Mutations in a minibinder designed against a Chloracidobacterium response regulatory domain

An arginine on a target helix, flanked by a hydrophobic patch of valine and leucine, was the most distinctive residue of the site. The target was a response regulatory domain-containing protein from Chloracidobacterium, and the binder was a helical design of 76 residues. All structures and outcomes described here were computed by structure prediction, and binding was never measured.

Target sequence: MKRVLVADDDIGIRAVIKSTLGREFEVVTVENGKLALEALQRDPQIACLLLDLDMPEMDGSETYRRLRQMPALADLPVIILTGNTSVQTEVDALRAGVVTYFRKPFSPGQLLSIVKATTRQRP

Starting binder sequence: SLSEAQKAKQPLDRQRAFSEGKYDEASDAIKQDKKEGSEASRALVREKLQNFKKAAAKQRYLKFQFKAAEARERNQ

The two are predicted to dock like this:
Amino acid sequence: MKRVLVADDDIGIRAVIKSTLGREFEVVTVENGKLALEALQRDPQIACLLLDLDMPEMDGSETYRRLRQMPALADLPVIILTGNTSVQTEVDALRAGVVTYFRKPFSPGQLLSIVKATTRQRP
Amino acid sequence: SLSEAQKAKQPLDRQRAFSEGKYDEASDAIKQDKKEGSEASRALVREKLQNFKKAAAKQRYLKFQFKAAEARERNQ
């Protein structure tokens, strides 16, 4: 099974994602951006990052920026999860190369479908 | 002659330029909607946002193809 990393400071969100994806993916969860970067550097088998933008300490935007400047991680697929409703934020995230942008609360079925499509190696 | 990766990079580079244009159009529509707040300006935002999403998705697909071609060249 492919491995997916989830960075979200909300324990309920991490639990829902783990329940949603856990039958088809190895789900690793962390509660902040620093731990996310450490996990990605230690585990090259992580195939996709689900990233919350509104984390304390190191927010998701900073985490994404650092990730893209690291050559080994620059092509890692990233899906944004957020409660933020700004259209400009969504447009900027897509411009920066994220796969897609999910608003909370999200549909578990839609999340599963996108993660499956994202982690396939086919066009 | 161009390598497989170089051939795959050409459409990616063209799509990046096209996507930047669609980003600018979406961003401009959003700024205009903040000023007007009309149904017409909201409709324009929806249209330009959809156009940019399509461009961004194609760019991600072409980037994936380019990276796959790069990986094949390293294994040869």
């Amino acid at each position: 099974m492919k491995r997916v990393l989830v960075a979200d400071d909300d324990i309920g969100i991490r639990a829902v994602i783990k329940s949603t994806l856990g039958r088809e993916f190895e789900v690793v969860t962390v509660e902040n951006g620093k731990l996310a970067l450490e996990a990605l550097q230690r585990d090259p088998q992580i195939a996709c990052l689900l990233l919350d933008l509104d984390m304390p300490e190191m927010d998701g935007s900073e985490t994404y920026r650092r990730l893209r400047q690291m050559p080994a991680l620059a092509d890692l697929p990233v899906i944004i999860l957020t409660g933020n409703t700004s259209v400009q934020t969504e447009v900027d995230a897509l411009r920066a190369g994220v796969v897609t942008y999910f608003r909370k609360p999200f549909s578990p079925g839609q999340l599963l479908s996108i993660v499956k499509a994202t982690t396939r190696q086919r066009p | 002659s161009l390598s497989e990766a170089q051939k795959a990079k050409q459409p990616l580079d063209r799509q990046r330029a096209f996507s930047e244009g669609k980003y600018d159009e979406a961003s401009d529509a959003i700024k205009q909607d903040k000023k007007e707040g009309s149904e017409a300006s909201r409709a324009l935002v929806r249209e330009k946002l959809q156009n940019f999403k399509k461009a961004a998705a194609k760019q991600r697909y072409l980037k994936f193809q380019f990276k796959a071609a790069e990986a094949r060249e390293r294994n040869q």

At the start, Glu20, Tyr23 and Ile30 on binder helix 1 faced the target helix bearing Val87, Val91 and that arginine, Arg95. Binder helix 2 met the same helix through Phe52 and Lys53, then continued past target Val99 toward Asp75 and the target's C-terminal end. Each mutant was made from, and compared with, the best design up to that point, called the parent sequence. All mutations were in the binder.

The first mutant combined F52M and K63T. Binder Phe52 had rested against target Val91, Leu94 and Arg95, while Lys63 had formed a salt bridge with target Asp75. Predicted affinity was much lower, and no reliable bound arrangement emerged. A flexible methionine may have replaced the aromatic ring poorly, and threonine could not keep the charge pair, but the two effects were not separated.

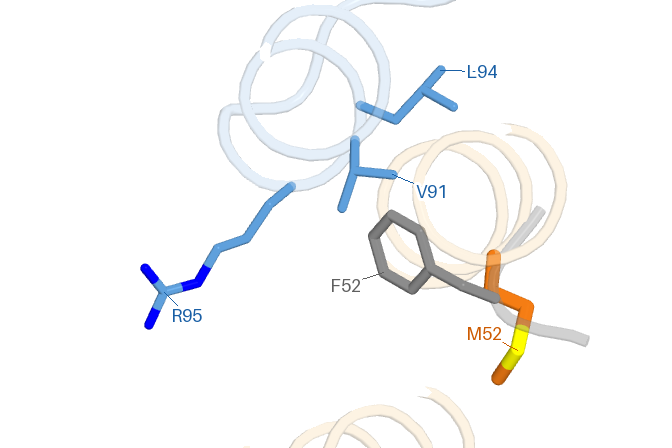
F52M is overlaid on the parent pose, with the old side chain in gray, the new one in orange, and target Val91, Leu94 and Arg95 in blue. The close-ups each come from a single predicted structure, whose polar contacts are dashed; the text goes by what most predictions agree on, which may be fewer bonds.

E20K reversed the charge of binder Glu20, a salt-bridge partner of target Arg95. The calculation strongly disfavored this mutant and could not place it with confidence. The likely cause was that an attraction to the arginine had become a repulsion.

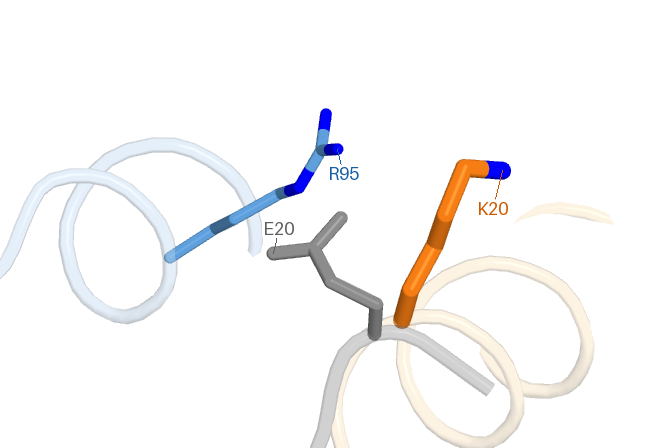
E20K is shown beside target Arg95.

A56T altered a helix 2 alanine that had only grazed target Leu94. The mutant was a better predicted binder and became the parent sequence. Thr56 packed against Leu94, suggesting that a slightly larger side chain filled a small gap. The gain came despite the loss of a hydrogen bond from binder Arg60 to the backbone of target Val98.

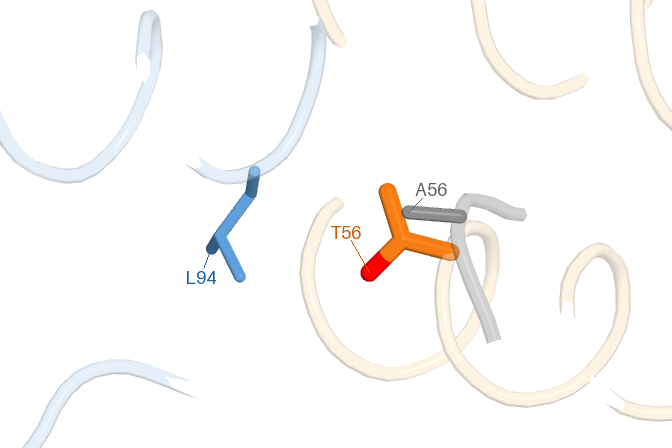
A56T is shown with target Leu94.

L49H and F52D were introduced together, replacing a leucine that lay against target Glu90 and the phenylalanine that covered target Val91, Leu94 and Arg95. The modelled interaction became far weaker, leaving the binder's position uncertain. Burying a short, charged aspartate against the hydrophobic patch was probably costly, although the histidine may also have contributed.

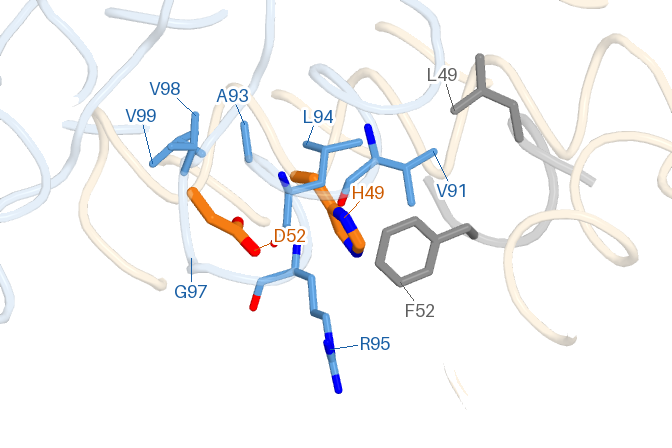
F52D and L49H are overlaid on the parent pose near target Val91, Leu94 and Arg95.

The next mutant carried L49T and R60E. Binder Leu49 had contacted target Glu90, and Arg60 had packed against target Val99 and hydrogen-bonded to its backbone. Predicted affinity was lower. Thr49 only brushed target Val87 and Val91, Glu60 found no lasting partner, and binder Thr56 lost its packing against target Leu94. Both shorter, polar side chains seemed to give helix 2 less purchase on the target.

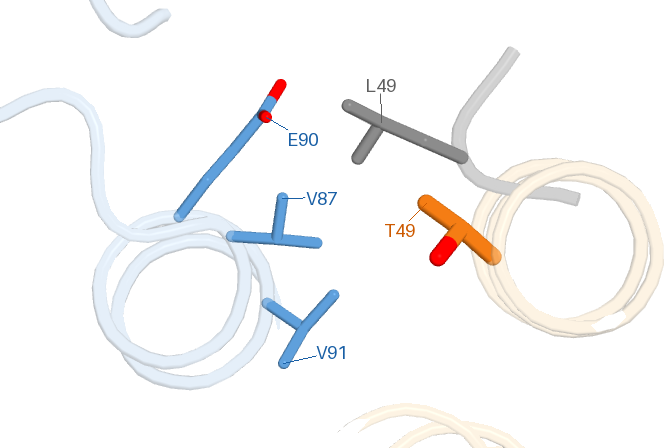
L49T is shown with target Val87, Glu90 and Val91.

L49A was paired with F64Y, changing the leucine beside target Glu90 and a phenylalanine that, in this parent, touched target Pro123. The result was a far poorer predicted binder, with no dependable pose. Trimming the leucine may have removed useful hydrophobic surface, but a penalty from the tyrosine hydroxyl could not be excluded.

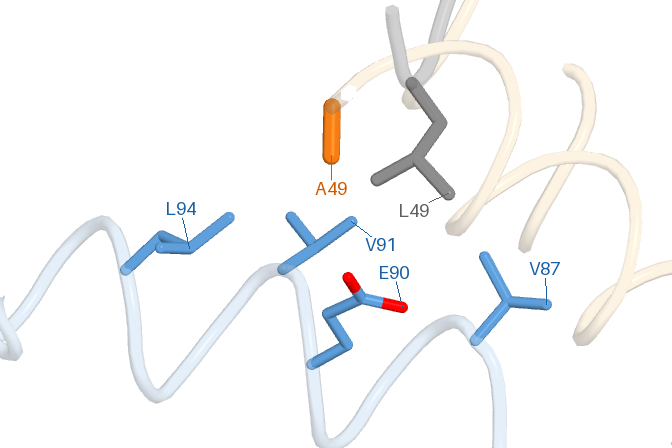
L49A is overlaid on the parent pose beside target Val87, Glu90, Val91 and Leu94.

A26V and K53R changed one residue on each helix. Binder Ala26 had touched target Val91, while Lys53 had formed a salt bridge with target Glu90 and leaned on Leu94. The calculation favored the pair, and both entered the parent sequence. Val26 stayed against Val91, and Arg53 kept the salt bridge despite lying near the like charge of target Arg103. Binder Tyr23 also switched its hydrogen bond from target Asp92 to Arg95. Fuller packing by valine or better pairing by the guanidinium group could each have explained the gain.

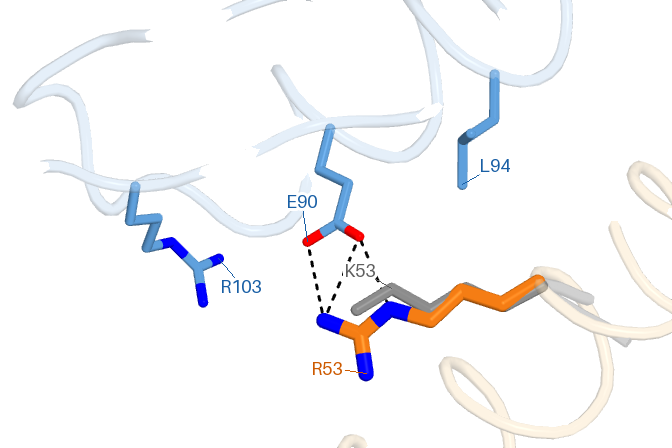
K53R is shown with target Glu90, Leu94 and Arg103.

F64W enlarged the binder ring that lay against target Gln121, Arg122 and Pro123. Predicted affinity was essentially unchanged, so the parent kept phenylalanine. Trp64 contacted Gln121 and Pro123, and this edge of the site apparently accepted a larger ring without rewarding it.

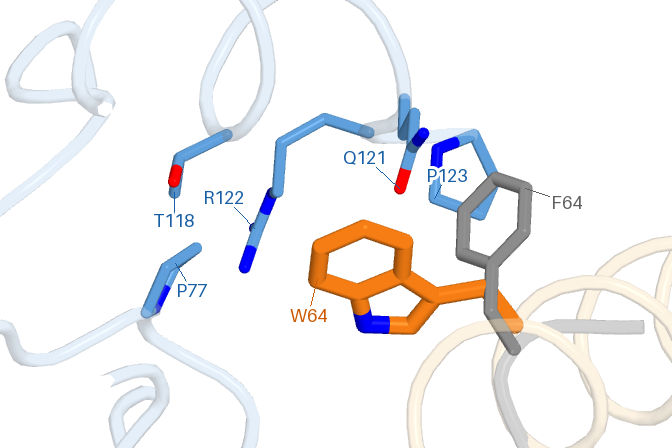
F64W is shown among target Pro77, Thr118, Gln121, Arg122 and Pro123.

I30L exchanged the isoleucine touching target Val87 and Gln88 for its isomer. The modelled interaction stayed about as strong, and the mutation was not retained. Leu30 met the same residues, suggesting that the position of the branch mattered little here.

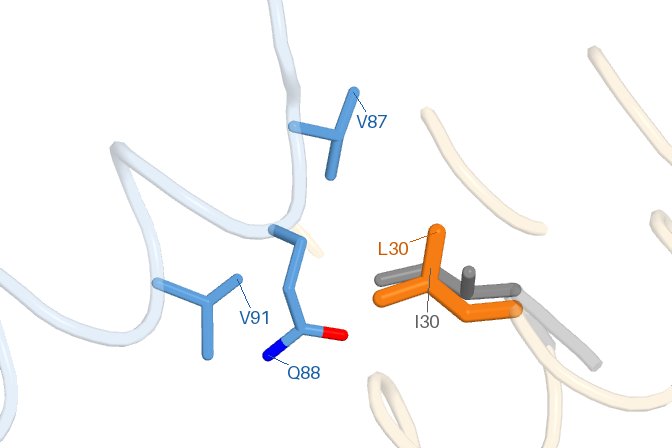
I30L is shown with target Val87, Gln88 and Val91.

T56L put a larger, nonpolar side chain where binder Thr56 met target Leu94. Predicted affinity was far lower. Leu56 still touched Leu94, but binder Leu49 lost contact with target Val87, as did binder Phe52 with target Val91. Taken with A56T, this suggested a space that threonine filled and leucine overfilled, displacing neighboring parts of the helix.

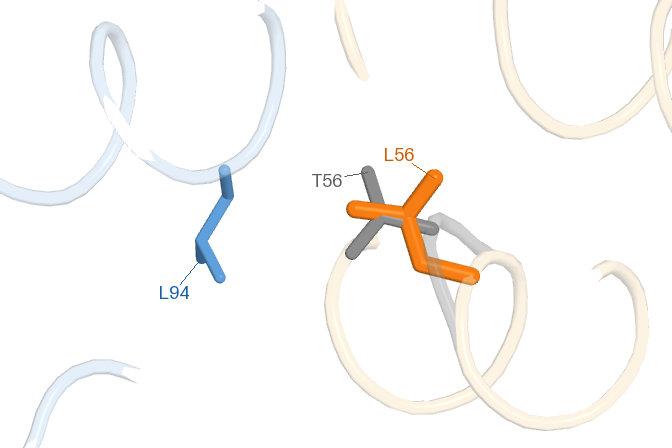
T56L is shown beside target Leu94.

Y23E replaced a tyrosine that had packed against target Val91 and Arg95 and hydrogen-bonded to the latter. This mutant was a poorer predicted binder. Glu23 kept both neighbors and formed a salt bridge with Arg95, but binder Glu20 lost its own bridge and binder Phe52 no longer packed against the arginine. The new charge pair appeared to compete with the existing interactions.

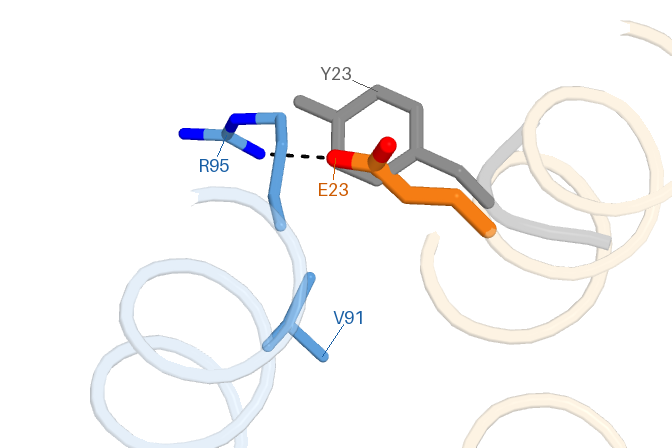
Y23E is shown with target Val91 and Arg95.

K58R and R60I were made together. Binder Lys58 had no persistent target contact, whereas Arg60 had packed against target Val99 and, in this parent, hydrogen-bonded to the backbone of Val98 and Val99. The modelled interaction grew stronger, and both mutations were carried forward. Ile60 kept the Val99 packing without the hydrogen bonds, Arg58 remained unengaged, and binder Phe64 lost contact with target Pro123. A compact hydrophobic residue plausibly suited the valine surface, although an indirect contribution from K58R remained possible.

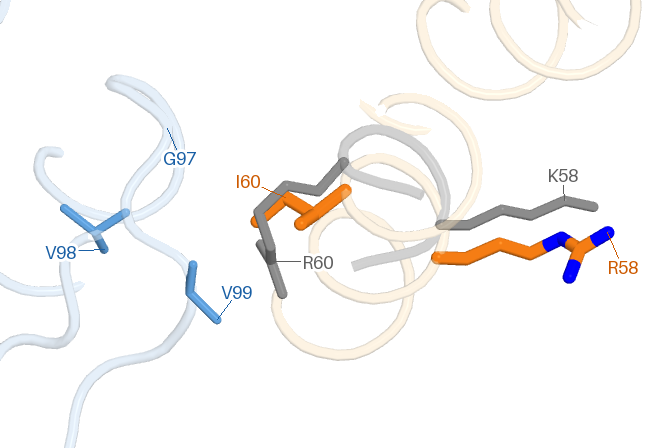
R60I and K58R are shown with target Gly97, Val98 and Val99.

Another mutant joined L49E to Y61F. Binder Leu49 had rested on target Val87 and Glu90, and Tyr61 had made only a glancing contact with target Gln121. The combination was heavily disfavored by the calculation and gave no trustworthy complex. A carboxylate next to Glu90 would be expected to repel it while sacrificing hydrophobic packing, though the share due to Y61F was unknown.

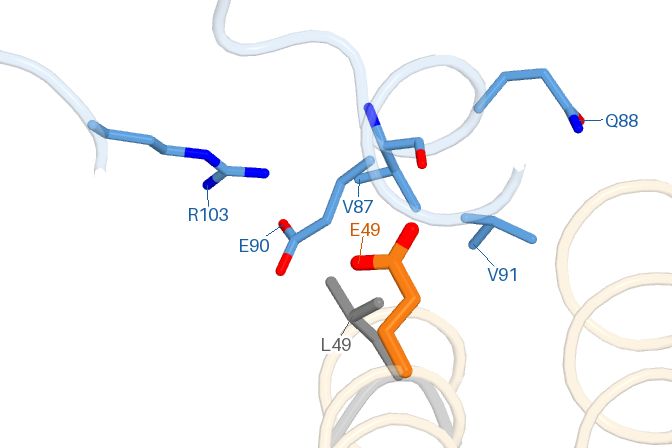
L49E is overlaid on the parent pose near target Val87, Glu90 and Val91.

R53T replaced the arginine that paired with target Glu90 near Arg103. Predicted affinity fell sharply, and the binder could not be positioned reliably. Threonine was short and uncharged, so losing the salt bridge probably outweighed any relief from the nearby positive charge.

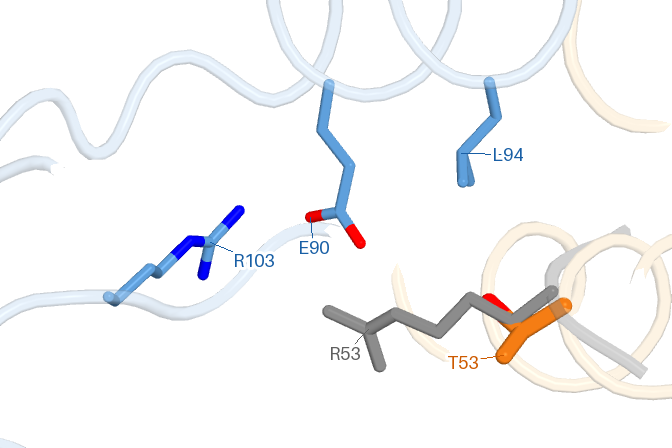
R53T is overlaid on the parent pose beside target Glu90, Leu94 and Arg103.

T56L was then combined with I60R, at binder positions touching target Leu94 and Val99, respectively. The modelled interaction was much weaker. Both new residues kept those partners, but binder Leu49 again parted from target Val87, and binder Phe52 from target Val91. The same losses had accompanied T56L alone, which pointed to crowding at position 56 and left the cost of restoring arginine unresolved.

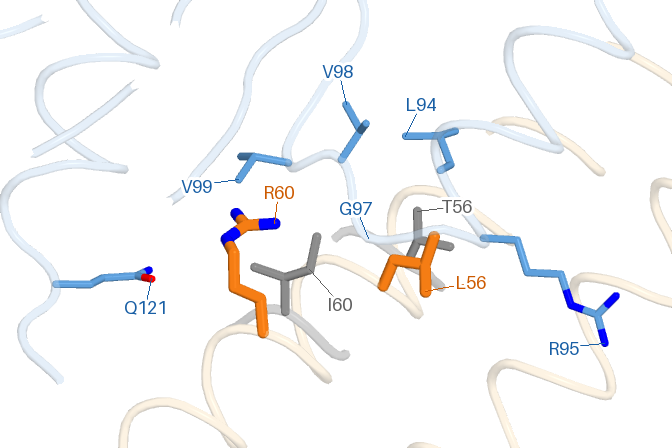
I60R and T56L are shown near target Leu94, Val98 and Val99.

I60M and F64K altered the isoleucine on target Val99 and the phenylalanine now lying against target Pro77, Gln121 and Arg122. The calculation disfavored this mutant. Met60 still packed against Val99, whereas Lys64 merely skimmed target Thr118 and Arg122. Losing the ring and bringing a positive charge toward Arg122 seemed the likelier cause, though neither mutation was tested alone.

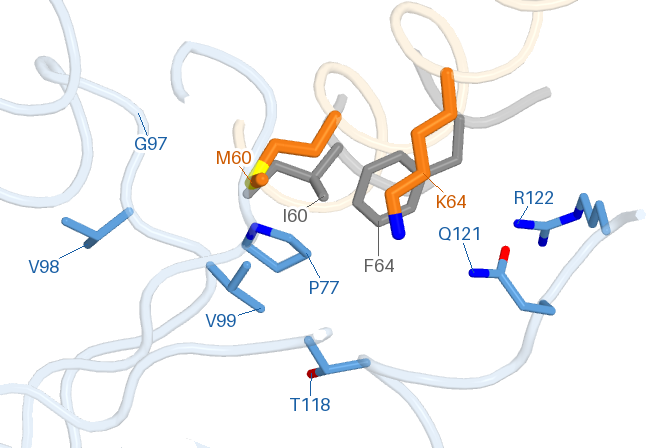
F64K and I60M are shown near target Pro77, Val99, Gln121 and Arg122.

F52I was combined with I60M, changing the ring over target Val91, Leu94 and Arg95 along with the residue on target Val99. This was a much poorer predicted binder, and its placement was uncertain. Every mutant lacking Phe52 had fared similarly, suggesting that hydrophobicity alone could not replace the broad ring, although each had carried a second mutation.

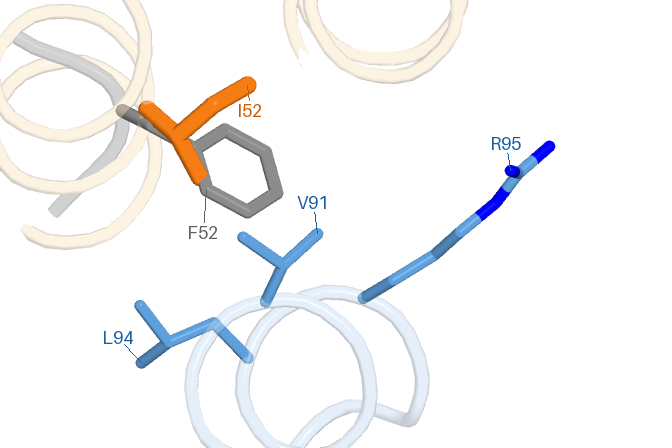
F52I is shown with target Val91, Leu94 and Arg95.

P11A and R53K changed a helix 1 proline with no regular target contact and the arginine paired with target Glu90. Predicted affinity was much lower. Ala11 stayed out of the interface, and Lys53 kept the salt bridge and touched target Leu94, while binder Leu49 lost contact with target Val87. These modest differences did not readily explain so large a drop. Arginine may have held the helix in a better position, or removing the proline may have altered the binder's shape.

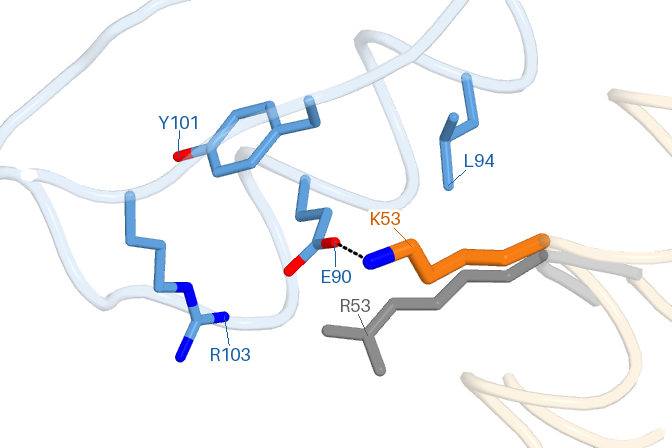
R53K is shown with target Glu90, Leu94, Tyr101 and Arg103.

The best design overall carried A26V, K53R, A56T, K58R and R60I. It was a far better predicted binder than the starting design, and its interface was modelled with confidence.

Final binder sequence: SLSEAQKAKQPLDRQRAFSEGKYDEVSDAIKQDKKEGSEASRALVREKLQNFRKATARQIYLKFQFKAAEARERNQ

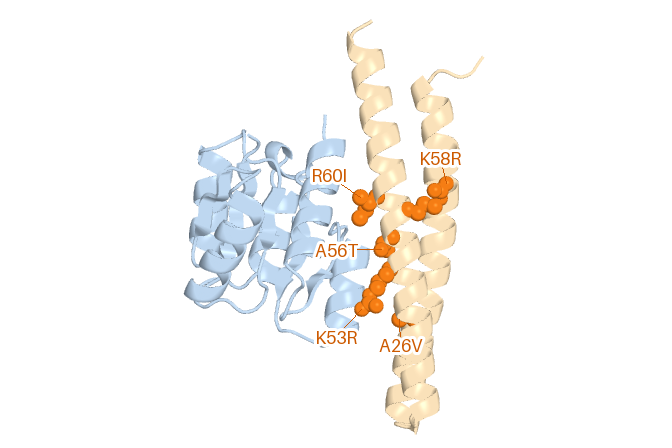
The final complex is shown with the target in pale blue, the binder in pale orange, and the side chains that differ from the start as orange spheres.

Overall, the predictions favored a binder that covered the target's hydrophobic patch with closely fitted side chains. These were an aromatic Phe52 over target Val91, Leu94 and Arg95, Leu49 against target Val87 and Glu90, and a modestly sized Thr56 on target Leu94. Binder Val26, Ile30 and Val45 extended the nonpolar surface, with leucine about as good at position 30. Farther along, the favored design placed Ile60 on target Val99 and an aromatic residue at position 64 against the target's C-terminal end.

Around that core, the predictions favored complementary polar groups: binder Glu20 and Tyr23 at target Arg95, and a long basic residue, probably best as arginine, at position 53 opposite target Glu90. Binder Lys63 paired with target Asp75, although its contribution was never isolated. Single mutations argued against a positive charge at binder position 20, glutamate at 23, a short neutral residue at 53 and the bulk of leucine at 56. Paired mutations argued, less directly, against small or polar residues at 49 and against giving up the rings at 52 and 64.